# Side-chain replacements in an antibody Fv against a cysteine-rich CPCC protein

A leucine in a surface loop, flanked by cysteine and tryptophan, marked the site studied on the cysteine-rich CPCC protein from Bacillales. The site also took in parts of two helices. All complexes were computational models, so the binding outcomes were predicted rather than measured.

Target sequence: MQNLCLVCGYGQLYEPPVDERGISSDEICPCCGFHYGLDDDDIRDGMNVYEKWREDWISGGCLWFSEGRKPPEDWNPVRQLQGASGSLSENKK

Starting Fv: VH: EVQLQESGTELVKPGASVKISCKASGYTFTNYYMHWVKQRPEQGLEWIGYIRPRNGDTKYNEKFKVKATLTADQSSSTAYMQLNSLTSEDSAVYFCKRQHFRGDDLDYWGQGTTLTVSS VL: DIELTQSPSSLSASLGGKVTITCKASQDIFKSLGWYQHKPGKGPRLLIHYASRLAPGIPSRFRGSGSGRDYSFSISNLEGGDIATYYCLQNINGATFGGGTKLEIK

This is the structural model for those sequences.
């Protein structure tokens, strides 16, 4: 199983973004820049925070966040979002 | 105040090259992508490409891959676009436009640079 | 590459009226679509971003909607100052402008 970013659908996170106990990793998604454990620290509903960050990231052009960690060679944010749409939709309530 | 100041109007001959500048002020230059857009009355608006000033990464519209080269100088907070092998088809107004990696920012454009290619 | 098909290419309408412009993307662009107004001698002006969000200072008589591949833009209560060319723009993967719509008001 890939470690899938709950915001953008990037599938190569080093750790699961949230563990079995609901504890966020400290990982920053290299694709969308969401910082697990920080950007979700003050949320009443984690779904709203992920969706809001996703909308802002998409509105900003799905630009790759990390300066040091390069995107995969054939990275396509549209294909990434399409491929992850089922998982991201399951976060609806 | 955010400002994008482009270089002045250019009159050049076919076959030459030109380098258009876009000097940024009022914000942290390396935190934003810089886009370039071509405007012609009959052909409308065309996206040329963008550059990430902090590391020099670029993306180009395929139509402009050979025509345009995007660079940025962090020390002067200036983005550049070089256009090569100029023809009359390159006569246009060229805009720079900044973009935050999240879309929660305002839309800021340079004033435009008019390029005229004539013999 | 993502193509945008903007329709119609031109419109003529009366003061106080309403017009609607459409933009169809070649693939799902996840609402990453903006609408720009362009007047001769001026730079483009952002009206709508993320399909339906008004840019700062833009009056609510400008509206955007849509999702997936299909997007719409409307101007209500048309004023003489609305004479311009309007463009849709996708920017989810690079950017692409639509072909534009010239609006005239008689």
């Amino acid at each position: 199983m890939q470690n899938l970013c709950l915001v953008c659908g990037y599938g190569q996170l080093y750790e699961p973004p949230v563990d079995e106990r609901g504890i966020s990793s400290d990982e920053i998604c290299p694709c969308c820049g969401f910082h697990y454990g920080l950007d979700d620290d003050d949320i009443r509903d984690g779904m709203n925070v992920y969706e809001k960050w996703r909308e802002d990231w998409i509105s900003g052009g799905c630009l790759w966040f990390s300066e040091g960690r390069k995107p995969p060679e054939d990275w396509n944010p549209v294909r990434q979002l399409q491929g992850a749409s089922g998982s991201l939709s399951e976060n609806k309530k | 105040e955010v400002q994008l100041q482009e270089s002045g109007t250019e009159l050049v001959k076919p076959g030459a090259s030109v380098k258009i500048s876009c000097k940024a002020s009022g914000y942290t230059f390396t935190n934003y992508y810089m886009h370039w857009v071509k405007q012609r009355p009959e052909q409308g608006l065309e996206w040329i490409g963008y550059i990430r000033p902090r590391n020099g990464d670029t993306k180009y519209n395929e139509k402009f891959k050979v025509k345009a080269t995007l660079t940025a100088d962090q020390s002067s907070s200036t983005a550049y676009m070089q256009l090569n092998s100029l023809t009359s088809e390159d006569s246009a107004v060229y805009f720079c436009k900044r973009q935050h990696f999240r879309g929660d920012d305002l839309d800021y454009w340079g004033q435009g640079t008019t390029l005229t290619v004539s013999s | 590459d993502i193509e945008l098909t903007q329709s119609p290419s031109s419109l003529s309408a009366s003061l106080g009226g309403k017009v609607t412009i459409t933009c169809k993307a070649s693939q799902d662009i996840f609402k990453s679509l903006g609408w720009y107004q362009h007047k001769p001698g001026k730079g483009p002006r952002l009206l709508i971003h993320y399909a339906s969000r008004l840019a700062p200072g833009i009056p609510s008589r400008f509206r955007g909607s849509g999702s997936g591949r299909d997007y719409s833009f409307s101007i209500s209560n048309l004023e003489g100052g609305d004479i311009a060319t309007y463009y849709c723009l996708q920017n989810i993967n690079g950017a692409t402008f639509g072909g534009g719509t010239k609006l005239e008001i008689k």

Residues were numbered sequentially along each chain, not by an antibody scheme. Each mutant was compared with its parent, the best design up to that point.

## Contacts with the target's loop backbone

The first mutant carried phenylalanine in place of heavy-chain Tyr33, glutamine in place of heavy-chain Asn55 and aspartate in place of light-chain Asn91. Tyr33 had rested on the target's Leu63 and hydrogen-bonded to its Trp64 backbone, while the asparagines had only grazed the target. The combination was predicted to impair binding. No reliable pose emerged, and no single replacement could be blamed.

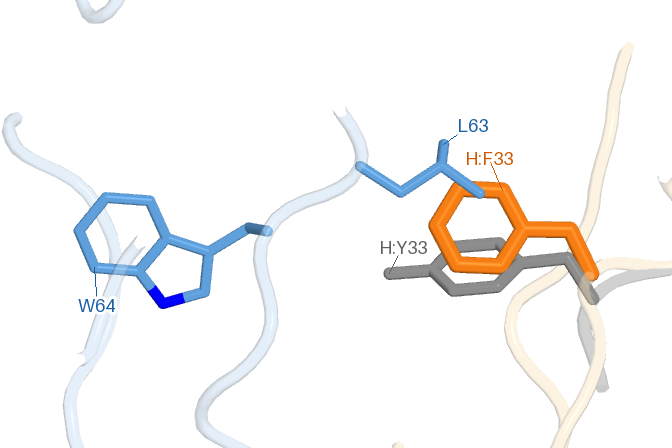
Phenylalanine (orange) in place of heavy-chain Tyr33 (gray), overlaid on the parent's pose with target Leu63 and Trp64 (blue). Each close-up shows one of several predicted models, with close polar atoms joined by dashes; some don't hold up in repeat predictions, and the text doesn't count them.

Methionine in place of heavy-chain Arg52 was combined with serine in place of light-chain His49 and glutamine in place of light-chain Ile92. Arg52 had hydrogen-bonded to the target backbone from Trp64 to Ser66, His49 had brushed target Ser59, and Ile92 had lain against target Cys62 and Val78. This mutant was predicted to be severely damaging. Its placement was uncertain, but losing arginine's hydrogen-bond donors and making a hydrophobic contact polar could each have contributed.

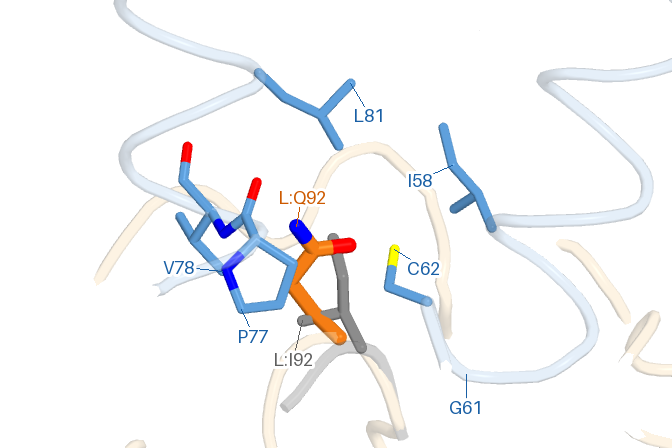
Glutamine in place of light-chain Ile92, overlaid on the parent's pose near target Cys62, Pro77 and Val78.

## The hydrophobic patch and CDR-H3

Light-chain Phe30, in CDR-L1, had covered the target's Ile58, Leu81 and Gln82. Isoleucine in its place was predicted to improve binding, and this mutant became the parent. Ile30 sat against target Ile58 and Val78. Light-chain Asp28 and Asn91 gained hydrogen bonds to target Gln82 and the Ser59 backbone, respectively, although light-chain Ile92 and Asn93 lost some packing. A compact, branched side chain may have let the light chain settle better against the helices.

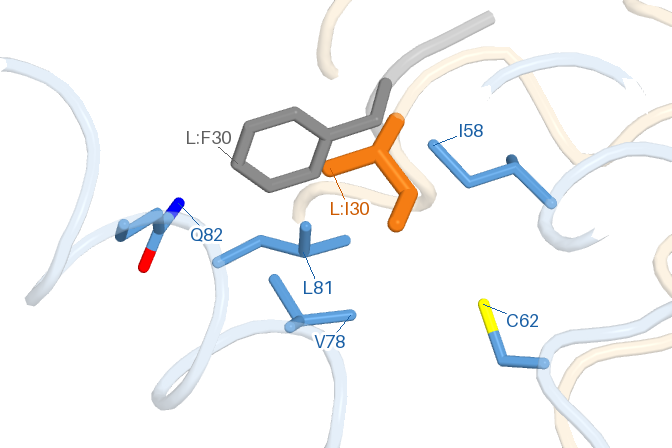
Isoleucine in place of light-chain Phe30, with target Ile58, Val78, Leu81 and Gln82.

In CDR-H3, proline was put in place of heavy-chain Gln99 and threonine in place of Phe101. Gln99 had hydrogen-bonded to the target's Gly60 backbone and touched Leu63, and Phe101 had nestled among target Cys32, Trp57, Leu63, Trp64 and Phe65. The pair underperformed in silico. Neither new residue held a consistent contact, and heavy-chain Arg52 and Arg102 lost salt bridges. Removal of the ring or a proline-induced change in loop shape may have been responsible.

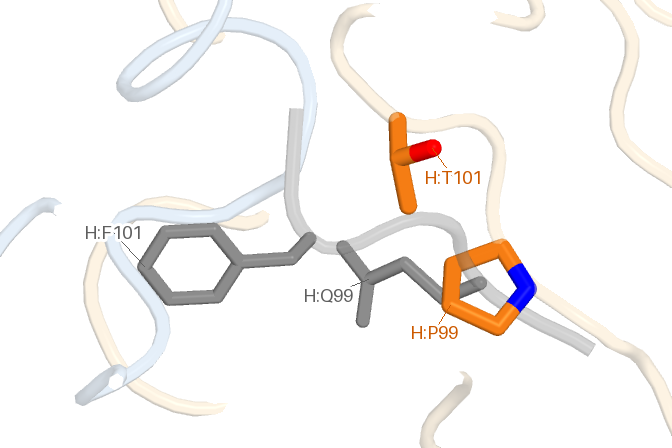
Proline and threonine in place of heavy-chain Gln99 and Phe101, with the parent overlaid on the new pose and no target residue near enough to draw.

Glutamate was tried in place of light-chain Asp28, which had hydrogen-bonded to the target's Gln82. It was predicted to be tolerated, and the parent was kept. The longer side chain lay against target Val78 instead, apparently trading one modest contact for another.

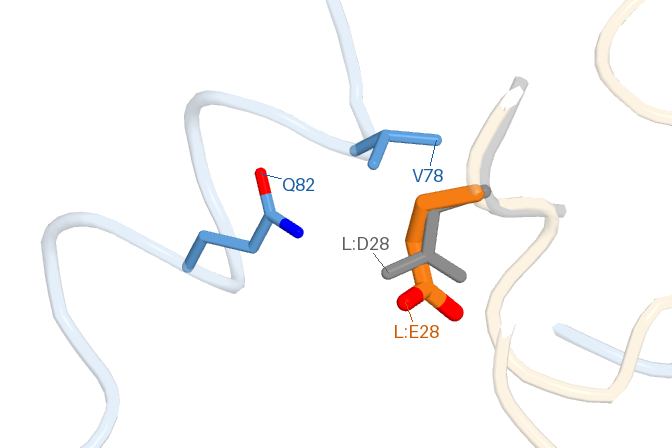
Glutamate in place of light-chain Asp28, with target Val78 and Gln82.

Another mutant had asparagine in place of heavy-chain Asp57, valine in place of heavy-chain Phe101 and tyrosine in place of light-chain His49. The old residues had supplied, respectively, a salt bridge to target Lys70, packing around target Phe65 and a hydrogen bond to target Ser59. Binding was predicted to be greatly impaired. The model gave no dependable pose, and the lost charge, lost ring and added bulk were all plausible causes.

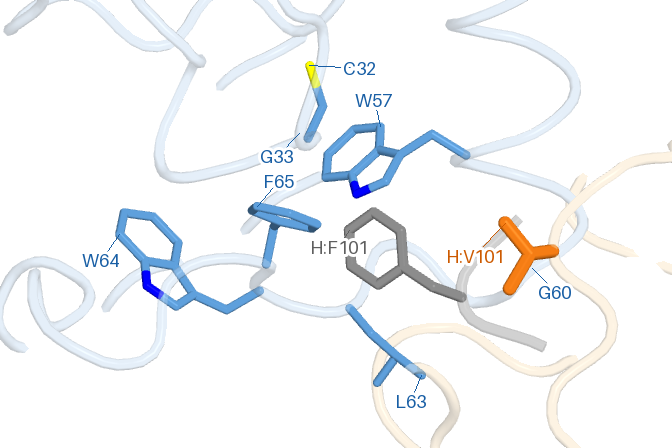
Valine in place of heavy-chain Phe101, with target residues including Trp57, Leu63 and Phe65.

Asparagine in place of heavy-chain Asp104 accompanied leucine in place of light-chain Ile30 and valine in place of light-chain Ile92. Asp104 had sat near the like-charged target Asp56. Both isoleucines had touched target Val78, and Ile30 also Ile58. The set was predicted to be damaging. Asn104 hydrogen-bonded to Asp56 and both aliphatic residues added contacts, but light-chain Asn91 and Asn93 lost hydrogen bonds to the target backbone. A shift of CDR-L3 may have outweighed the local gains.

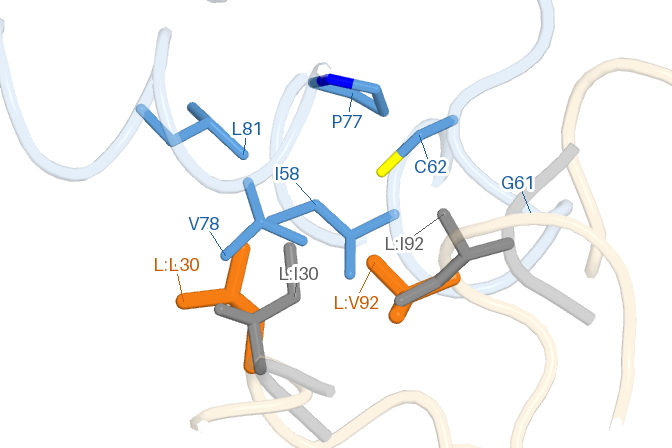
Leucine and valine in place of light-chain Ile30 and Ile92, with target Ile58, Cys62, Val78 and Leu81.

## Around the target's Leu63

Heavy-chain Tyr50 had leaned on the target's Leu63. With isoleucine in its place, predicted binding was essentially unchanged, and the replacement was not kept. Ile50 scarcely reached Leu63, suggesting that close packing from this position was dispensable.

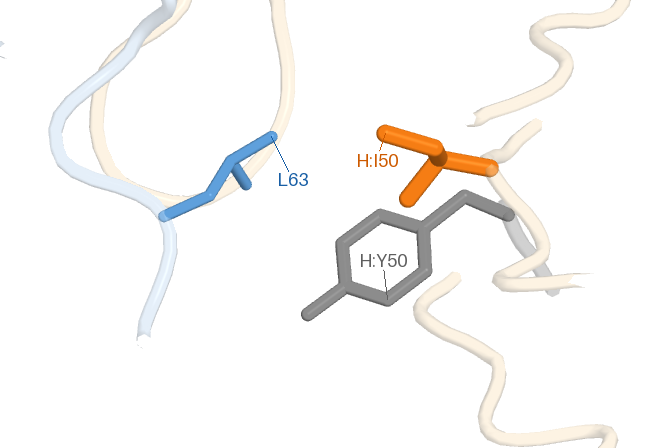
Isoleucine in place of heavy-chain Tyr50, with target Leu63.

Threonine in place of heavy-chain Gln99 was paired with lysine in place of heavy-chain Leu106. Gln99 had engaged the target's Gly60 backbone and Leu63, whereas Leu106 had no lasting target contact. The mutant outperformed its parent in silico and succeeded it. Thr99 only skimmed Gly60 and Leu63, Lys106 made no stable contact, and heavy-chain Phe101 lost its packing with target Cys32, Trp57 and Leu63. The contacts did not explain the gain, and neither replacement could be credited alone.

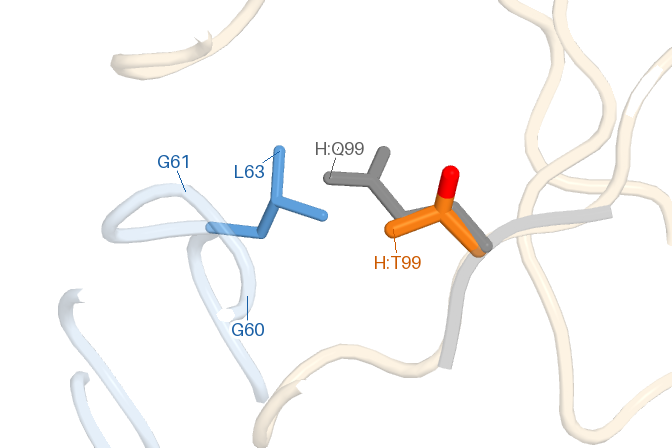
Threonine in place of heavy-chain Gln99, with target Gly60, Gly61 and Leu63.

Phenylalanine in place of heavy-chain Tyr33 was revisited, now with serine in place of heavy-chain Arg102. Tyr33 had contacted target Leu63 and the Trp64 backbone, while Arg102 had lain against target Trp53 and formed a salt bridge with Asp56. Both together were predicted to be tolerated, and the parent stood. Phe33 still met Leu63, but Ser102 hardly reached Asp56. Neither the hydroxyl nor the salt bridge appeared essential in this background.

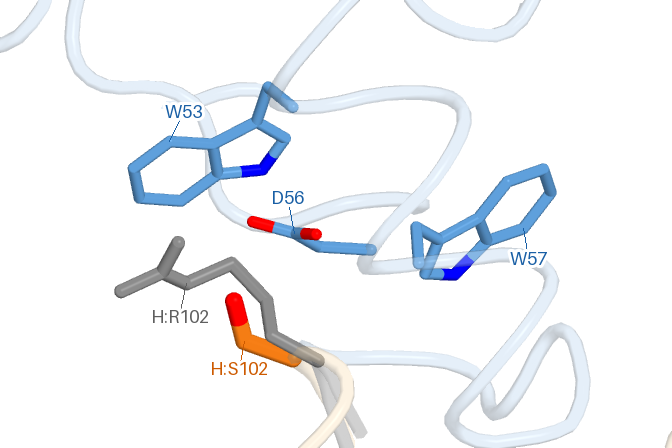
Serine in place of heavy-chain Arg102, with target Trp53, Asp56 and Trp57.

A further mutant placed phenylalanine at heavy-chain Tyr50, leucine at heavy-chain Gly103 and histidine at light-chain Asn93. Tyr50 had touched target Leu63, Gly103 had been at the margin of target Asp56, Ser59 and Gly60, and Asn93 had shared a backbone hydrogen bond with target Gly61. It underperformed in silico. His93 kept that bond and reached target Leu63 and Trp75, Phe50 made little contact, and Leu103 pressed against Asp56. A hydrophobic group beside a carboxylate, or lost glycine flexibility, was a possible cost.

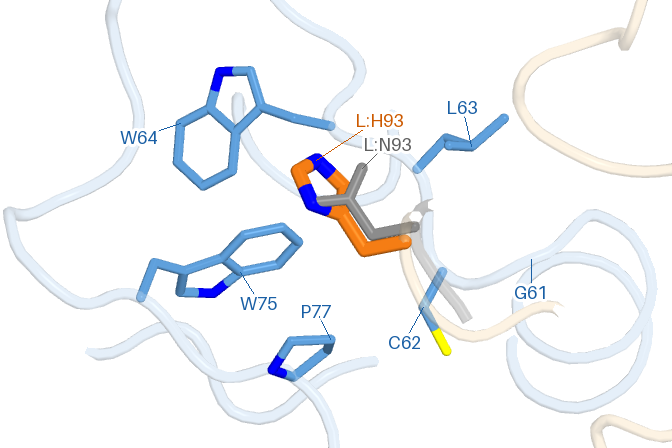
Histidine in place of light-chain Asn93, with target Gly61, Leu63 and Trp75.

Valine in place of light-chain Ile92, which had rested on target Val78, was then tested alone. Its predicted effect was neutral, and it was not adopted. Val92 touched target Pro77 and Val78, so a smaller branched hydrophobe seemed sufficient.

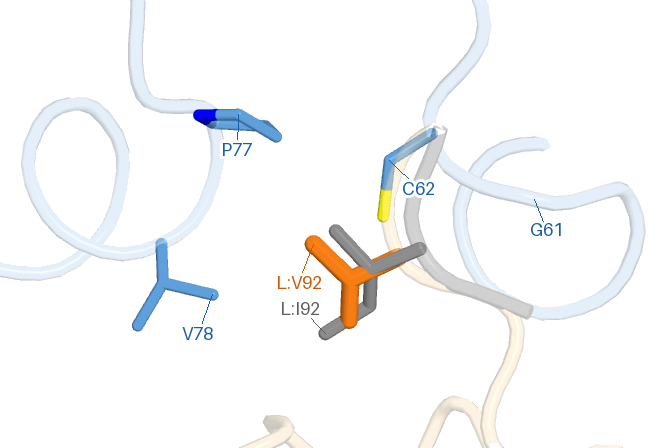
Valine in place of light-chain Ile92, with target Pro77 and Val78.

## Facing the target's Glu67

Isoleucine in place of heavy-chain Tyr33 was combined with tyrosine in place of heavy-chain Arg54. Tyr33 had engaged target Leu63 and the Trp64 backbone, and Arg54 had lain along target Glu67 in a salt bridge. The replacements were predicted to impair binding. Both new residues kept the packing without the polar interactions, and heavy-chain Arg52 lost its packing against Glu67. Since phenylalanine had been tolerated at position 33, loss of the ring was one candidate cause and bulk at position 54 another.

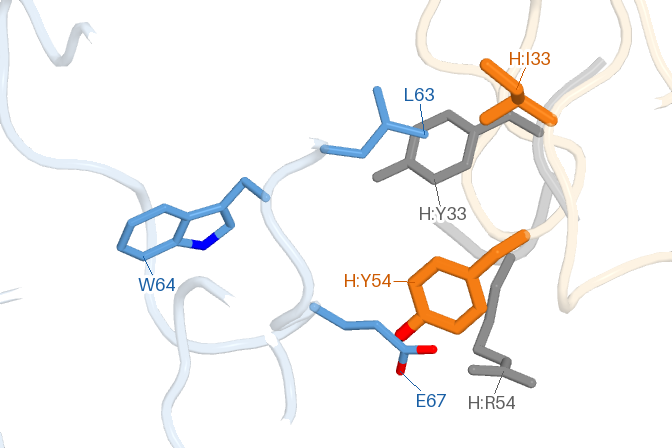
Isoleucine and tyrosine in place of heavy-chain Tyr33 and Arg54, with target Leu63, Trp64 and Glu67.

Glutamate in place of heavy-chain Arg54 reversed the charge that had paired with target Glu67. It was predicted to be tolerated, leaving the parent unchanged. Glu54 stayed against Glu67 despite their like charges, which suggested that the salt bridge had contributed little.

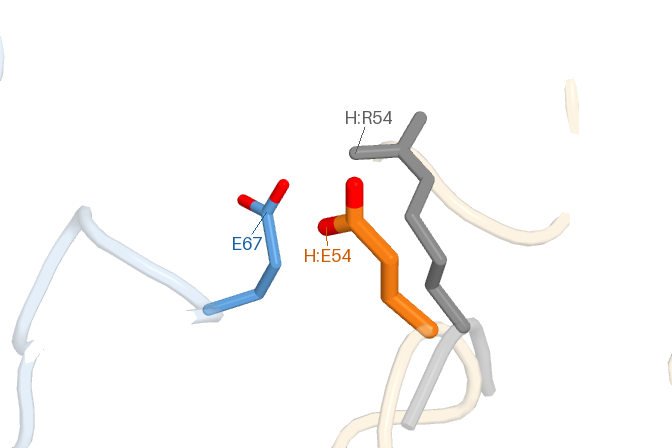
Glutamate in place of heavy-chain Arg54, with target Glu67.

## Beside the target's Ile58 and Phe65

Light-chain Ile30 had bridged the target's Ile58 and Val78. Asparagine in its place was predicted to be highly damaging. The complex could not be modelled with confidence. An amide of similar size was probably a poor partner for these nonpolar side chains.

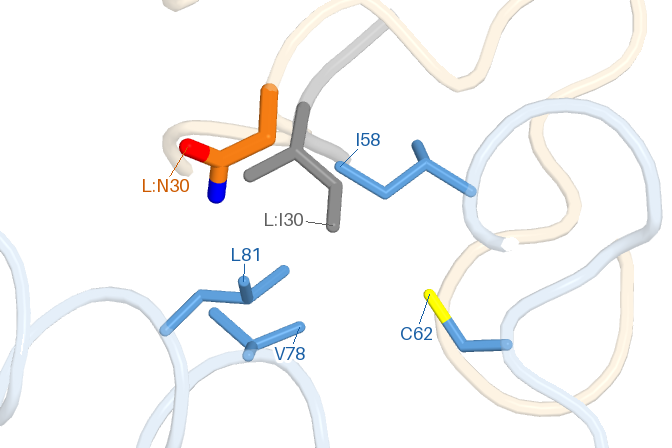
Asparagine in place of light-chain Ile30, with target Ile58, Val78 and Leu81.

Valine was put in place of light-chain Ser32, which had hydrogen-bonded to the target's Ile58 backbone. The mutant matched its parent in silico and was set aside. Val32 made nonpolar contact with Ile58 and heavy-chain Phe101 regained target Leu63, while light-chain His49 and Asn91 lost hydrogen bonds to target Ser59. The added packing may have offset the lost bonds.

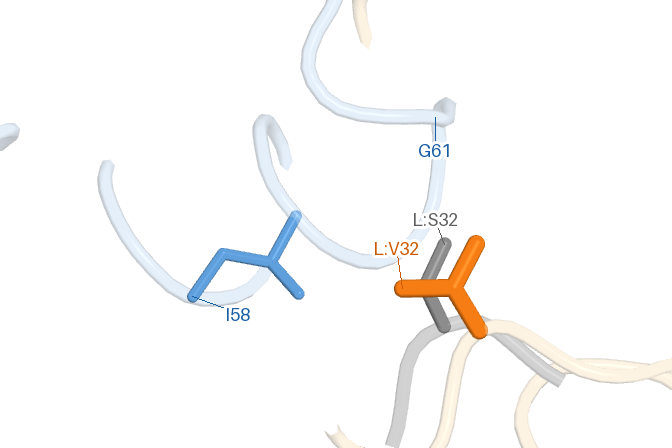
Valine in place of light-chain Ser32, with target Ile58 and Gly61.

Leucine was tried in place of heavy-chain Phe101, whose ring had lain against the target's Phe65. This single replacement was predicted to impair binding severely. Leu101 met target Leu63 instead. Hydrophobicity alone seemed insufficient, and a need for the flat aromatic ring would also fit the mutants carrying threonine or valine here.

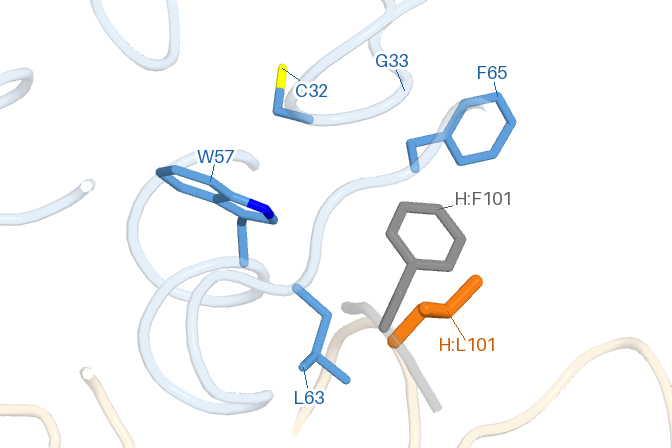
Leucine in place of heavy-chain Phe101, with target Trp57, Leu63 and Phe65.

## The rim of the site

Serine in place of heavy-chain Arg54, asparagine in place of heavy-chain Thr99 and glutamate in place of light-chain Asp28 were introduced together. The old residues had, respectively, formed a salt bridge with target Glu67, skimmed target Gly60 and Leu63, and hydrogen-bonded to target Gln82. The combination was predicted to be advantageous and was retained. Ser54 touched Glu67, Asn99 grazed Gly60 and Glu28 lay against target Val78. Heavy-chain Asn55 gained a hydrogen bond to the Glu67 backbone, while heavy-chain Arg52 lost its salt bridge to that residue. The small serine may have let CDR-H2 sit closer, but no replacement was shown to account for the gain.

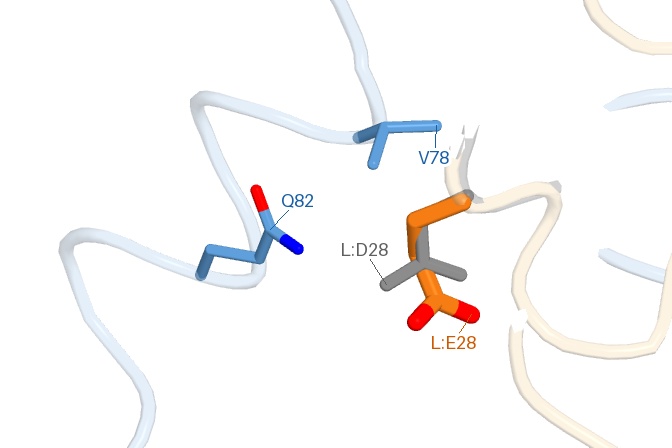
Glutamate in place of light-chain Asp28, with target Val78 and Gln82.

## The resulting interface

That mutant was the best design overall and far outperformed the starting Fv in silico, although its interface was modelled with only moderate confidence. It carried heavy-chain Ser54, Asn99 and Lys106 and light-chain Glu28 and Ile30.

Final Fv: VH: EVQLQESGTELVKPGASVKISCKASGYTFTNYYMHWVKQRPEQGLEWIGYIRPSNGDTKYNEKFKVKATLTADQSSSTAYMQLNSLTSEDSAVYFCKRNHFRGDDKDYWGQGTTLTVSS VL: DIELTQSPSSLSASLGGKVTITCKASQEIIKSLGWYQHKPGKGPRLLIHYASRLAPGIPSRFRGSGSGRDYSFSISNLEGGDIATYYCLQNINGATFGGGTKLEIK

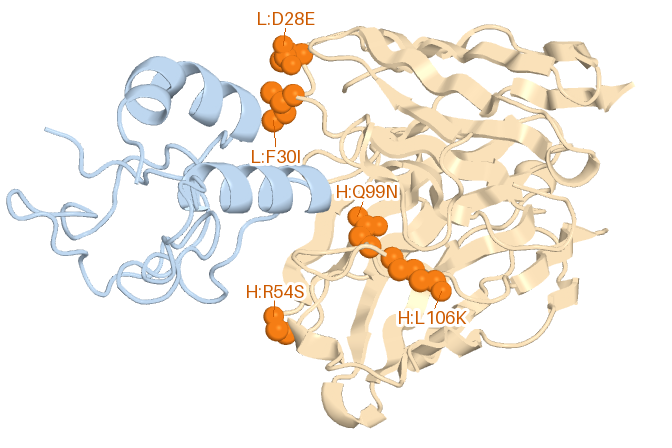
The final complex, with the target in pale blue, the Fv in pale orange and side chains that differ from the start as orange spheres.

The predictions favored a compact hydrophobe at light-chain 30, against target Ile58 and Val78, with isoleucine or valine nearby at light-chain 92. They also favored phenylalanine at heavy-chain 101, although it was not among the final model's consistent contacts, and probably an aromatic ring at heavy-chain 33 against target Leu63.

The final model held the target backbone through hydrogen bonds from heavy-chain Tyr33, Arg52, Asn55 and His100 and light-chain Ser32, Asn91 and Asn93. Heavy-chain Asp57 paired with target Lys70, and light-chain Arg53 with target Glu55 and Asp56. Most of these interactions were never tested singly, and those of Tyr33 and Ser32 appeared replaceable, as did the positive charges at heavy-chain 54 and 102.

The predictions argued most clearly against a polar residue at light-chain 30 and an aliphatic one at heavy-chain 101. Removing heavy-chain Arg52 or Asp57, replacing light-chain His49, and placing proline at heavy-chain 99 or bulk at heavy-chain 103 were disfavored only in combination with other replacements.